The target is a Fis family transcriptional regulator from bacteria, and the sequence may be one domain of it: MRLFYHSSQPQNGEYLVAVPAQTALKAALYLAMREKGISKVELASILNIHEKEVRRILDPHHATKLFTMERTLAVLGQRVELQISAK
The starting binder is a nanobody, numbered sequentially along the chain: QVQLVESGGGLVQAGGSLRLSCAASGSVVSENPMGWYRQAPGKQRELVAAINIVGKTIYADSVKGRFTLSRDNAKNTVYLQMNSLKPEDTAVYYCNVMTPDDYWGQGTQVTVSS

Predicted starting complex, target first:
Amino acid sequence: MRLFYHSSQPQNGEYLVAVPAQTALKAALYLAMREKGISKVELASILNIHEKEVRRILDPHHATKLFTMERTLAVLGQRVELQISAK
Amino acid sequence: QVQLVESGGGLVQAGGSLRLSCAASGSVVSENPMGWYRQAPGKQRELVAAINIVGKTIYADSVKGRFTLSRDNAKNTVYLQMNSLKPEDTAVYYCNVMTPDDYWGQGTQVTVSS
Repeated sequence: MRLFYHSSQPQNGEYLVAVPAQTALKAALYLAMREKGISKVELASILNIHEKEVRRILDPHHATKLFTMERTLAVLGQRVELQISAK
Repeated sequence: QVQLVESGGGLVQAGGSLRLSCAASGSVVSENPMGWYRQAPGKQRELVAAINIVGKTIYADSVKGRFTLSRDNAKNTVYLQMNSLKPEDTAVYYCNVMTPDDYWGQGTQVTVSS
């Protein structure tokens, strides 16, 4: 999975809006769980953490450390690769 | 590179038992969460059981009380003991190392006749 991180200003109309890397990683985690058919409770057990912490990891309003996002995605068979665009 | 070899599948009558084995190269079984998945024809692959690095196990609701996942770190092998088998357990069973490399075995067929 590849993610792009940059800031952008919302514009009127039909502009493509970049998402923050945190939000994109949490969306990727949700999709990976759905693809693998793994519930929050199951993921918590696999990671050996409390289910409440999985809910925080998935909550787009909670800041989650990149290392935690990488470890969580790793058990679902996903590798995080970041590319920084120059402009 | 990690190689996974599943074995122990076969044909069994309802109510019977089978033990699946997944032998892995290297030390991956002791260092990673491990999972068993199954896929029946025309269905999505589903998690059956998993074991984390500290030895906690989880099971799909459909197999709880009937299936037991265990790990032998010295043999780098995980086992799935399947008891009280039902025709709906018929599927190809896959072993998986839960890492970003997402290693899978080739699968072993389990067929449960009525």
Interfaces were generated by a model and then scored to predict binding, so structures and outcomes alike are computed, not measured.

The first mutant carried Pro100Ser, in CDR3, and its predicted binding was strongly reduced against the starting design, which remained the incumbent. Pro100 had packed against the target's Ala74 and Arg79. With Ser100 the model found no placement it could trust, so the new contacts are unknown. Serine is smaller and more polar, and it probably offered less nonpolar surface to this patch.

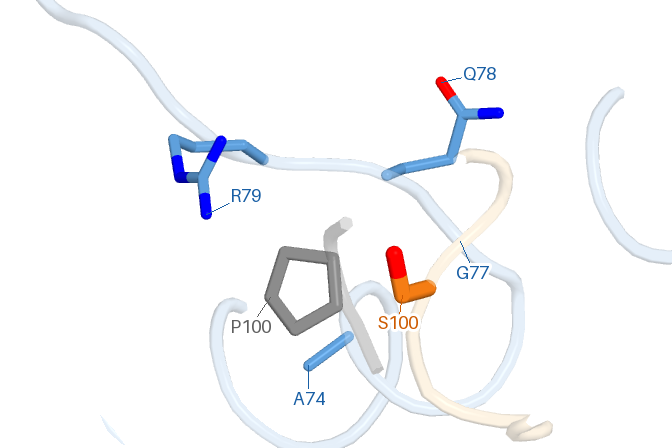
Pro100Ser laid onto the earlier pose, with the old side chain in gray, the new one in orange and the target's Ala74, Gly77, Gln78 and Arg79 in blue. The close-ups each come from a single predicted structure, whose polar contacts are dashed; a bond that most other predictions lack is treated as absent in the text.

Asp102Glu, near the end of CDR3, was predicted to be deleterious, by a plain margin, and was not kept. Asp102 had formed a salt bridge with the target's Lys36 and packed against Gly77. Glutamate keeps the negative charge but is longer, and its position at the interface could not be modelled with confidence. The extra length may have suited this site poorly.

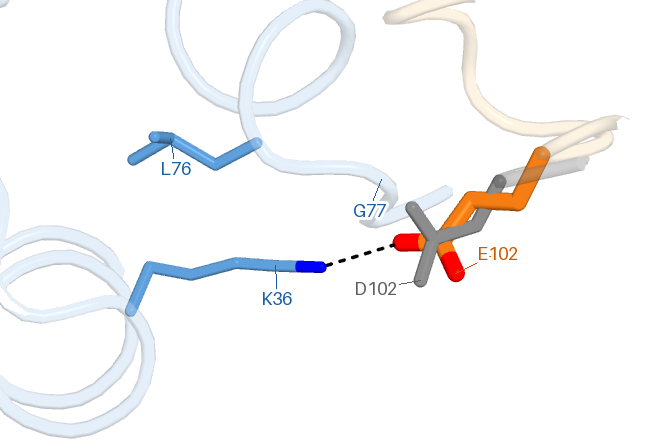
Asp102Glu beside the target's Lys36, Leu76 and Gly77.

The next mutant, Asp101Asn, came out clearly behind the incumbent in the prediction. In the incumbent, Asp101 held a salt bridge with the target's Arg79. Asparagine is close in size but carries no charge, so it cannot form that ion pair, and this loss is the likeliest reason for the drop. No reliable pose was obtained for Asn101. The starting design stayed in place.

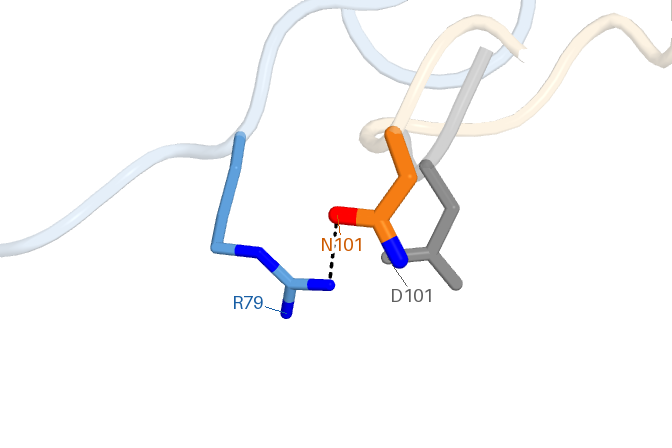
Asp101Asn beside the target's Arg79.

Pro33Thr, in CDR1, was predicted to be highly damaging. Pro33 had packed against Ile46, a hydrophobic residue on a target helix. Threonine brings a hydroxyl group to that nonpolar neighbor, which may have weakened the contact, though the model gave no dependable position for Thr33. The substitution was dropped.

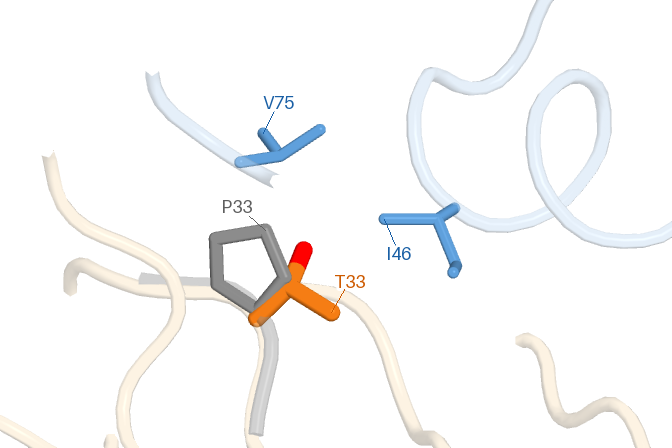
Pro33Thr laid onto the earlier pose, near the target's Ile46 and Val75.

Ile58Asp + Pro100Val paired a CDR2 substitution with one in CDR3, and predicted binding was reduced by a wide margin. Ile58 had packed against the target's Glu42, Ser45 and Ile46, while Pro100 had covered Ala74 and Arg79. Neither new side chain was placed with confidence. A negative charge at position 58 would sit close to Glu42, so repulsion is plausible, but the pair was tested together and the damage cannot be divided between the two. Neither was carried forward.

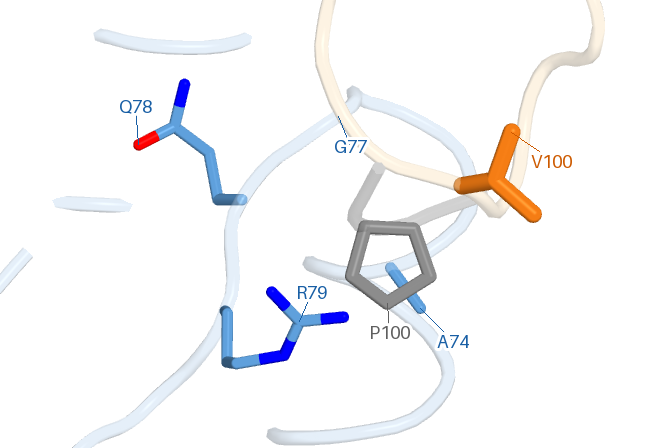
Pro100Val laid onto the earlier pose, near the target's Ala74, Gly77, Gln78 and Arg79.

Pro33Leu returned to the CDR1 position with a larger, fully hydrophobic side chain, and it too was predicted to be strongly deleterious. The proline's packing against Ile46 was again replaced by an uncertain arrangement. Since polar threonine and greasy leucine both fell far behind, hydrophobic character alone does not appear to be enough here; something particular to proline may matter. The incumbent still had Pro33.

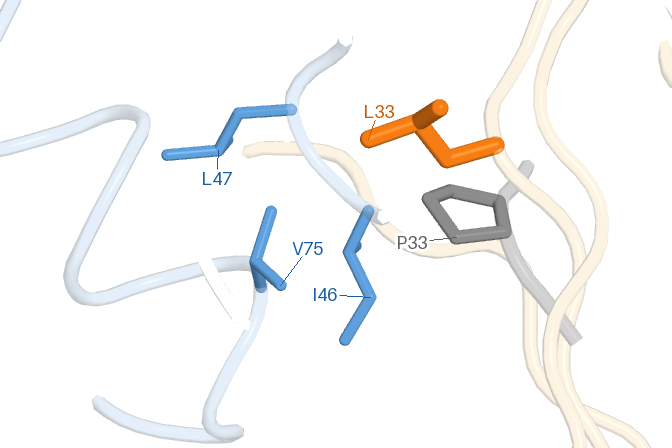
Pro33Leu near the target's Ile46, Leu47 and Val75.

Asn96Lys + Met98Phe changed two CDR3 residues at once and came out far behind in the prediction. Asn96 had made only marginal contact with the target's Lys36, whereas Met98 had packed against Ile46 and Val75. The model was unsure where either replacement belonged. Lys96 would bring a second positive charge toward Lys36, a possible source of repulsion, but the mutant does not show which substitution was at fault. Both were left out.

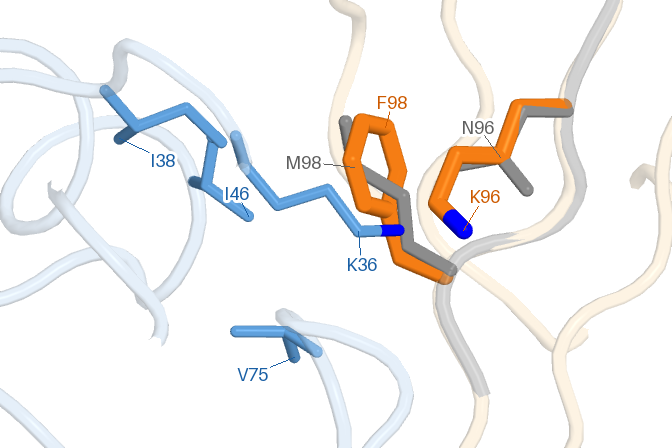
Asn96Lys + Met98Phe laid onto the earlier pose, near the target's Lys36, Ile38, Ile46 and Val75.

Met98Val + Asp101Trp was likewise predicted to be severely damaging. Met98 had packed against Ile46 and Val75, and Asp101 had paired with Arg79. Valine is smaller than methionine, and tryptophan has no negative charge to offer the arginine, so either change could have cost binding. The new residues had no trustworthy placement, and their effects remain entangled. The starting design was still the incumbent.

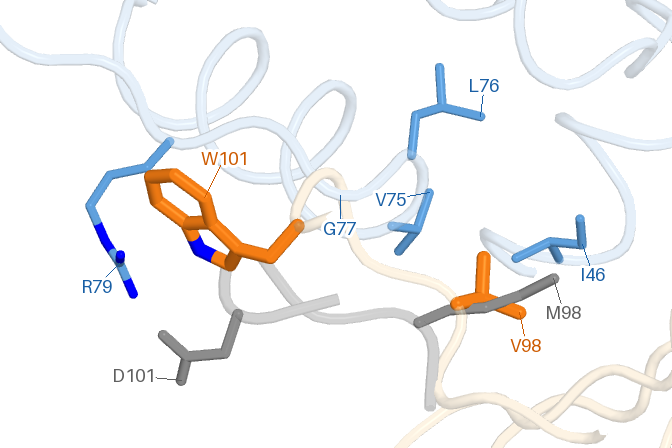
Met98Val + Asp101Trp laid onto the earlier pose, near the target's Ile46, Val75, Leu76, Gly77 and Arg79.

With Ile58Val, in CDR2, predicted binding was improved, and this mutant became the incumbent. Val58 still packed against the target's Glu42 and Ser45 but gave up the isoleucine's contact with Ile46. Elsewhere, the binder's Tyr37 and Trp104 now packed against Lys36, and Leu47 against Ile38. The slightly smaller side chain may have let the binder settle closer around these residues, a trade of one contact for several.

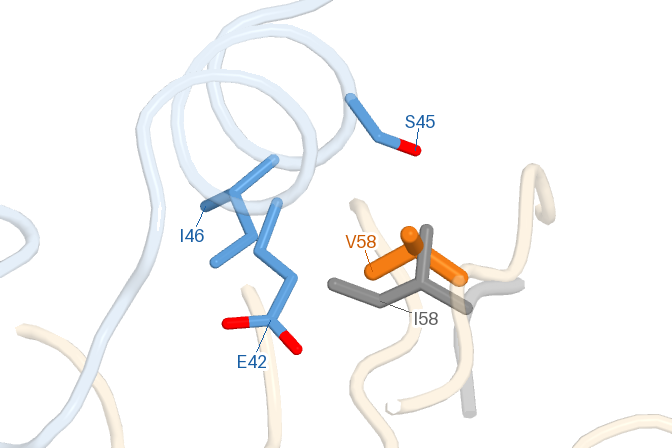
Ile58Val near the target's Glu42, Ser45 and Ile46.

Thr99Ser, in CDR3, was added to that design and was predicted to be beneficial, so it was carried forward as well. Both the old threonine and the new serine only grazed the target's Ala74 and Gly77. Serine is the smaller of the two, but the contacts do not explain the gain.

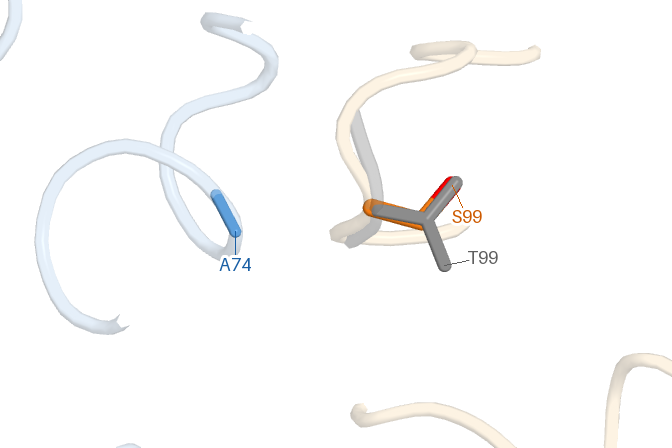
Thr99Ser near the target's Ala74.

Asp102Glu was then tried again, now alongside Val58 and Ser99, and predicted binding was greatly reduced. This time the pose was clear: Glu102 retained both the salt bridge with Lys36 and the packing against Gly77. What disappeared was the contact between the binder's Trp104 and Lys36. The longer acid may have disturbed the surroundings of Lys36 even while preserving the charge pair. The incumbent kept Asp102.

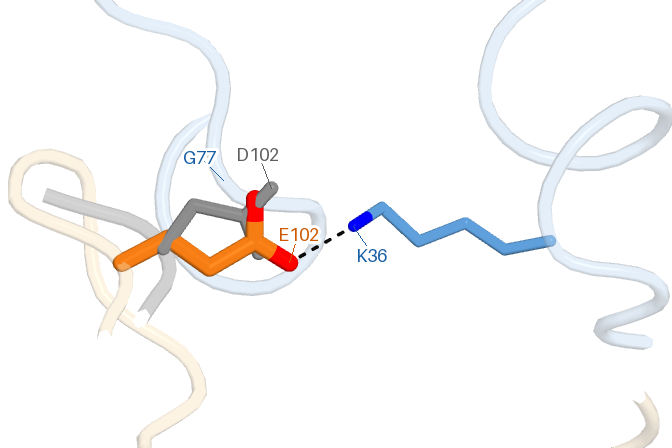
Asp102Glu near the target's Lys36 and Gly77.

Val28Ile + Met98Phe joined a CDR1 substitution to one in CDR3, and the mutant came out ahead in the prediction; both changes were carried forward. Residue 28 had no steady contact with the target before or after. At position 98, methionine had packed against Ile46 and Val75, while phenylalanine reached those two and also Lys36 and Ile38. Tyr37 gained a hydrogen bond to the backbone of Lys36, and Asn96 one to Lys36 itself. In exchange, Lys56 lost its packing against Ser45 and Trp104 its contact with Lys36. The larger aromatic ring probably covered more of the target's surface, but the two substitutions were not tested apart, so the gain belongs to the pair.

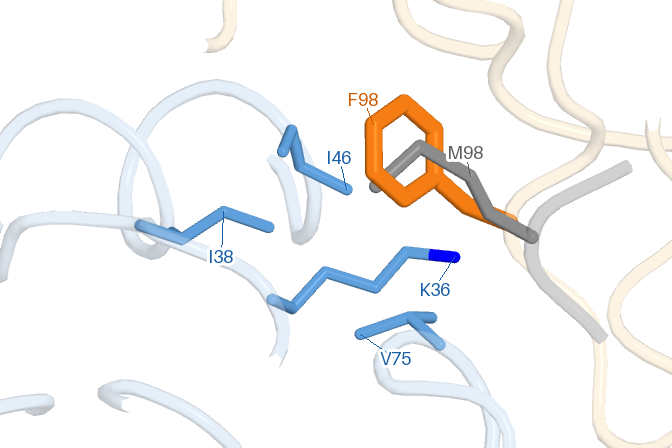
Met98Phe near the target's Lys36, Ile38, Ile46 and Val75.

Phe98Thr tested the new CDR3 residue alone and was predicted to be strongly deleterious. The phenylalanine had spanned Lys36, Ile38, Ile46 and Val75. Threonine is much smaller and partly polar, so it could hardly cover the same surface, and no firm position was found for it. Phe98 stayed.

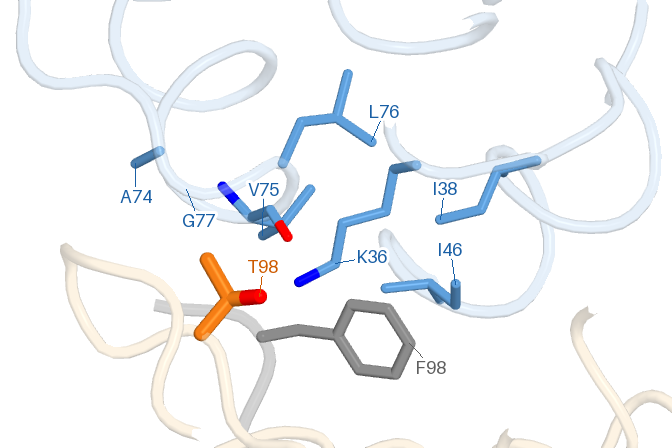
Phe98Thr laid onto the earlier pose, near the target's Lys36, Ile38, Ile46, Ala74, Val75, Leu76 and Gly77.

Lys56Arg + Phe98Ala, one substitution in CDR2 and one in CDR3, left predicted binding far below that of the incumbent. Lys56 had made only glancing contact with the target's Ser45 and Asn48, and arginine would have kept its positive charge. Alanine, by contrast, removes the whole aromatic ring from the patch formed by Lys36, Ile38, Ile46 and Val75. That makes position 98 the likelier culprit, though the pair was not separated and neither residue was placed reliably. Neither change was adopted.

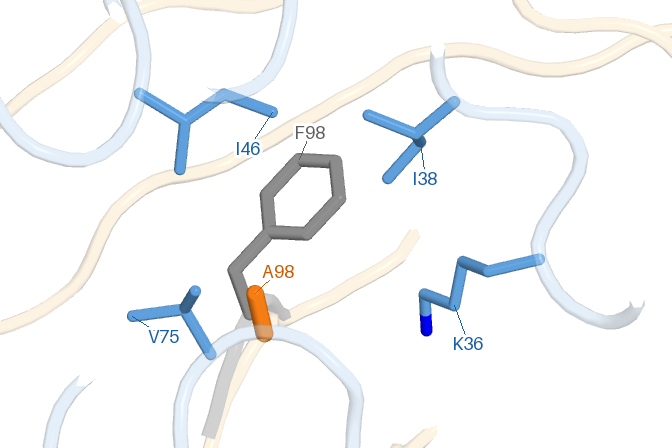
Phe98Ala laid onto the earlier pose, near the target's Lys36, Ile38, Ile46 and Val75.

Pro100Ser, repeated on the improved design, was again predicted to be highly damaging. Pro100 was still packed against Ala74 and Arg79, and once more the serine had no convincing placement. The changes gathered at positions 28, 58, 98 and 99 had not made this site tolerant of the smaller, more polar residue. The incumbent was unchanged.

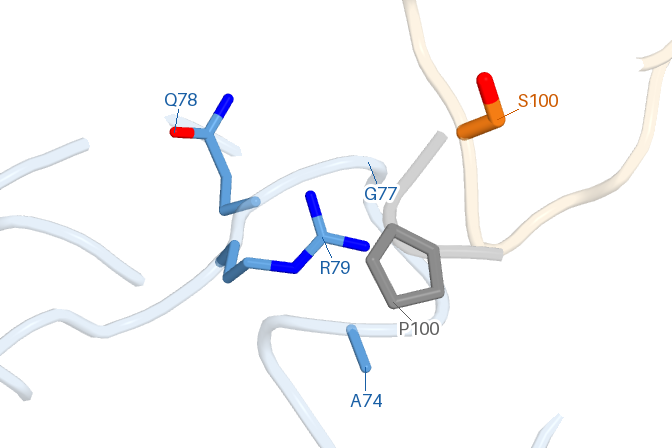
Pro100Ser laid onto the earlier pose, near the target's Ala74, Gly77, Gln78 and Arg79.

Asp102Leu came out far behind in the prediction. Leucine cannot form a salt bridge, and Leu102 merely skimmed Lys36 and Gly77. The effect spread: Tyr37 and Phe98 no longer packed against Lys36, and Asn96 lost its hydrogen bond to it. Removing the negative charge probably loosened the hold on Lys36 as a whole. Asp102 was retained.

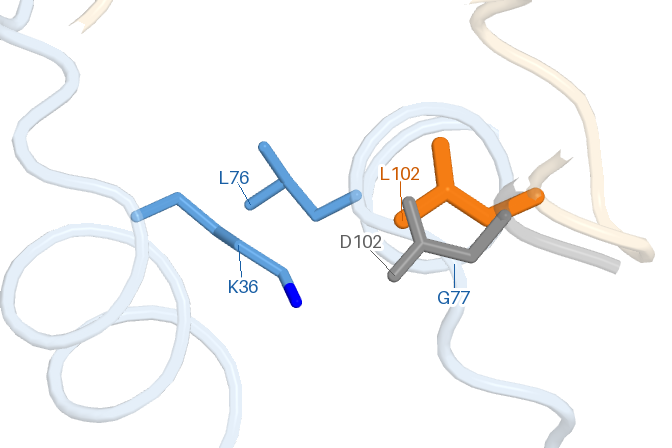
Asp102Leu near the target's Lys36, Leu76 and Gly77.

With Phe98Gly, predicted binding was again sharply reduced. Glycine has no side chain to replace the ring that had packed against Lys36, Ile38, Ile46 and Val75, and the modelled interface was no longer dependable. Loss of that nonpolar bulk is the simplest explanation. The substitution was discarded.

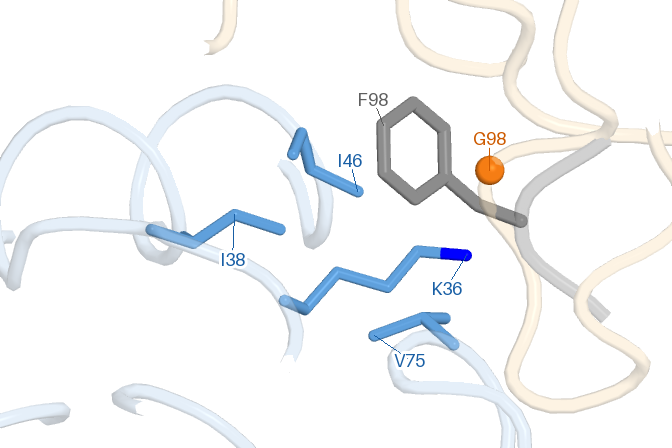
Phe98Gly laid onto the earlier pose, near the target's Lys36, Ile38, Ile46 and Val75.

Val58Ile + Pro100Phe restored the original CDR2 residue while enlarging the one in CDR3, and the mutant was predicted to be strongly disadvantageous. Val58 had packed against Glu42 and Ser45, and Pro100 against Ala74 and Arg79. The bulky phenylalanine may have been too large for the proline's place, but both positions changed and neither was modelled with confidence, so the blame cannot be assigned. The incumbent kept Val58 and Pro100.

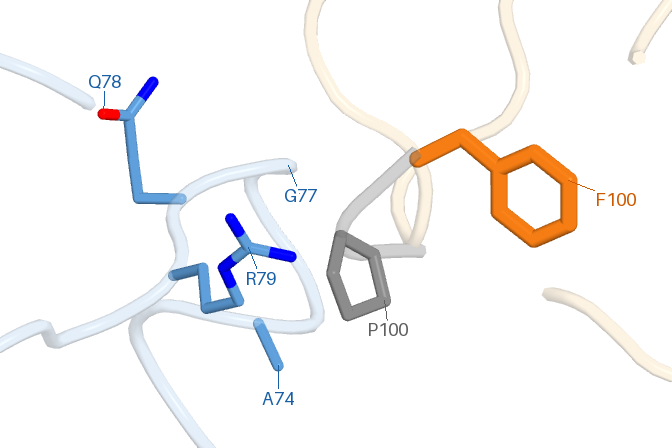
Pro100Phe near the target's Ala74, Gly77, Gln78 and Arg79.

The best design overall was therefore the one carrying Val28Ile, Ile58Val, Met98Phe and Thr99Ser. Its predicted binding was far better than that of the starting design, although its modelled interface earned only moderate confidence.

The final sequence is: QVQLVESGGGLVQAGGSLRLSCAASGSIVSENPMGWYRQAPGKQRELVAAINIVGKTVYADSVKGRFTLSRDNAKNTVYLQMNSLKPEDTAVYYCNVFSPDDYWGQGTQVTVSS

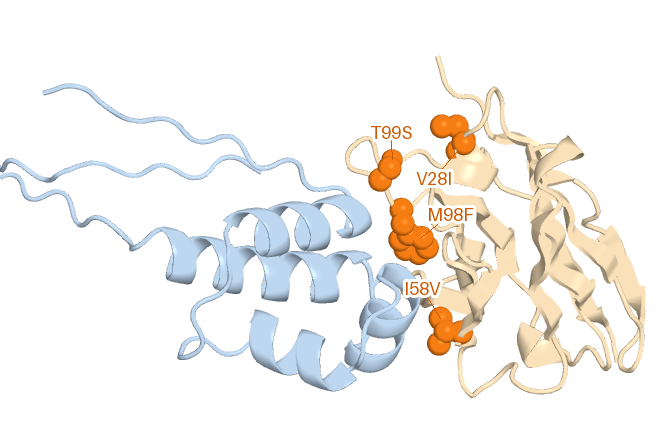
The whole final complex, with the target in pale blue, the binder in pale orange and the side chains that differ from the start as orange spheres.

The predictions favor a binder that meets this target mainly through CDR3, with support from CDR1 and CDR2. Position 102 called for aspartate: it pairs with the target's Lys36, and neither the longer glutamate nor uncharged leucine was an adequate substitute. Position 101 also favored aspartate, opposite Arg79; asparagine alone was worse, and tryptophan failed in a pair.

Position 98 favored a large aromatic side chain over Lys36, Ile38, Ile46 and Val75. Threonine and glycine each failed there alone, and alanine failed in a pair. The advantage of phenylalanine over methionine is less certain, because it appeared together with Val28Ile, and an earlier pairing with Asn96Lys did poorly. Asn96 itself is best left alone, since it came to hydrogen-bond with Lys36.

Proline was favored at position 100, against Ala74 and Arg79, and at position 33, against Ile46; no replacement tried at either site was tolerated, though valine and phenylalanine at position 100 were tested only in pairs. Position 58 favored a modest hydrophobic residue, with valine ahead of isoleucine, and an acid near Glu42 looks unwise. Serine at position 99 was a gain without a clear cause. Above all, the predictions advise against giving up the negative charges facing Lys36 and Arg79, or shrinking the side chain at position 98.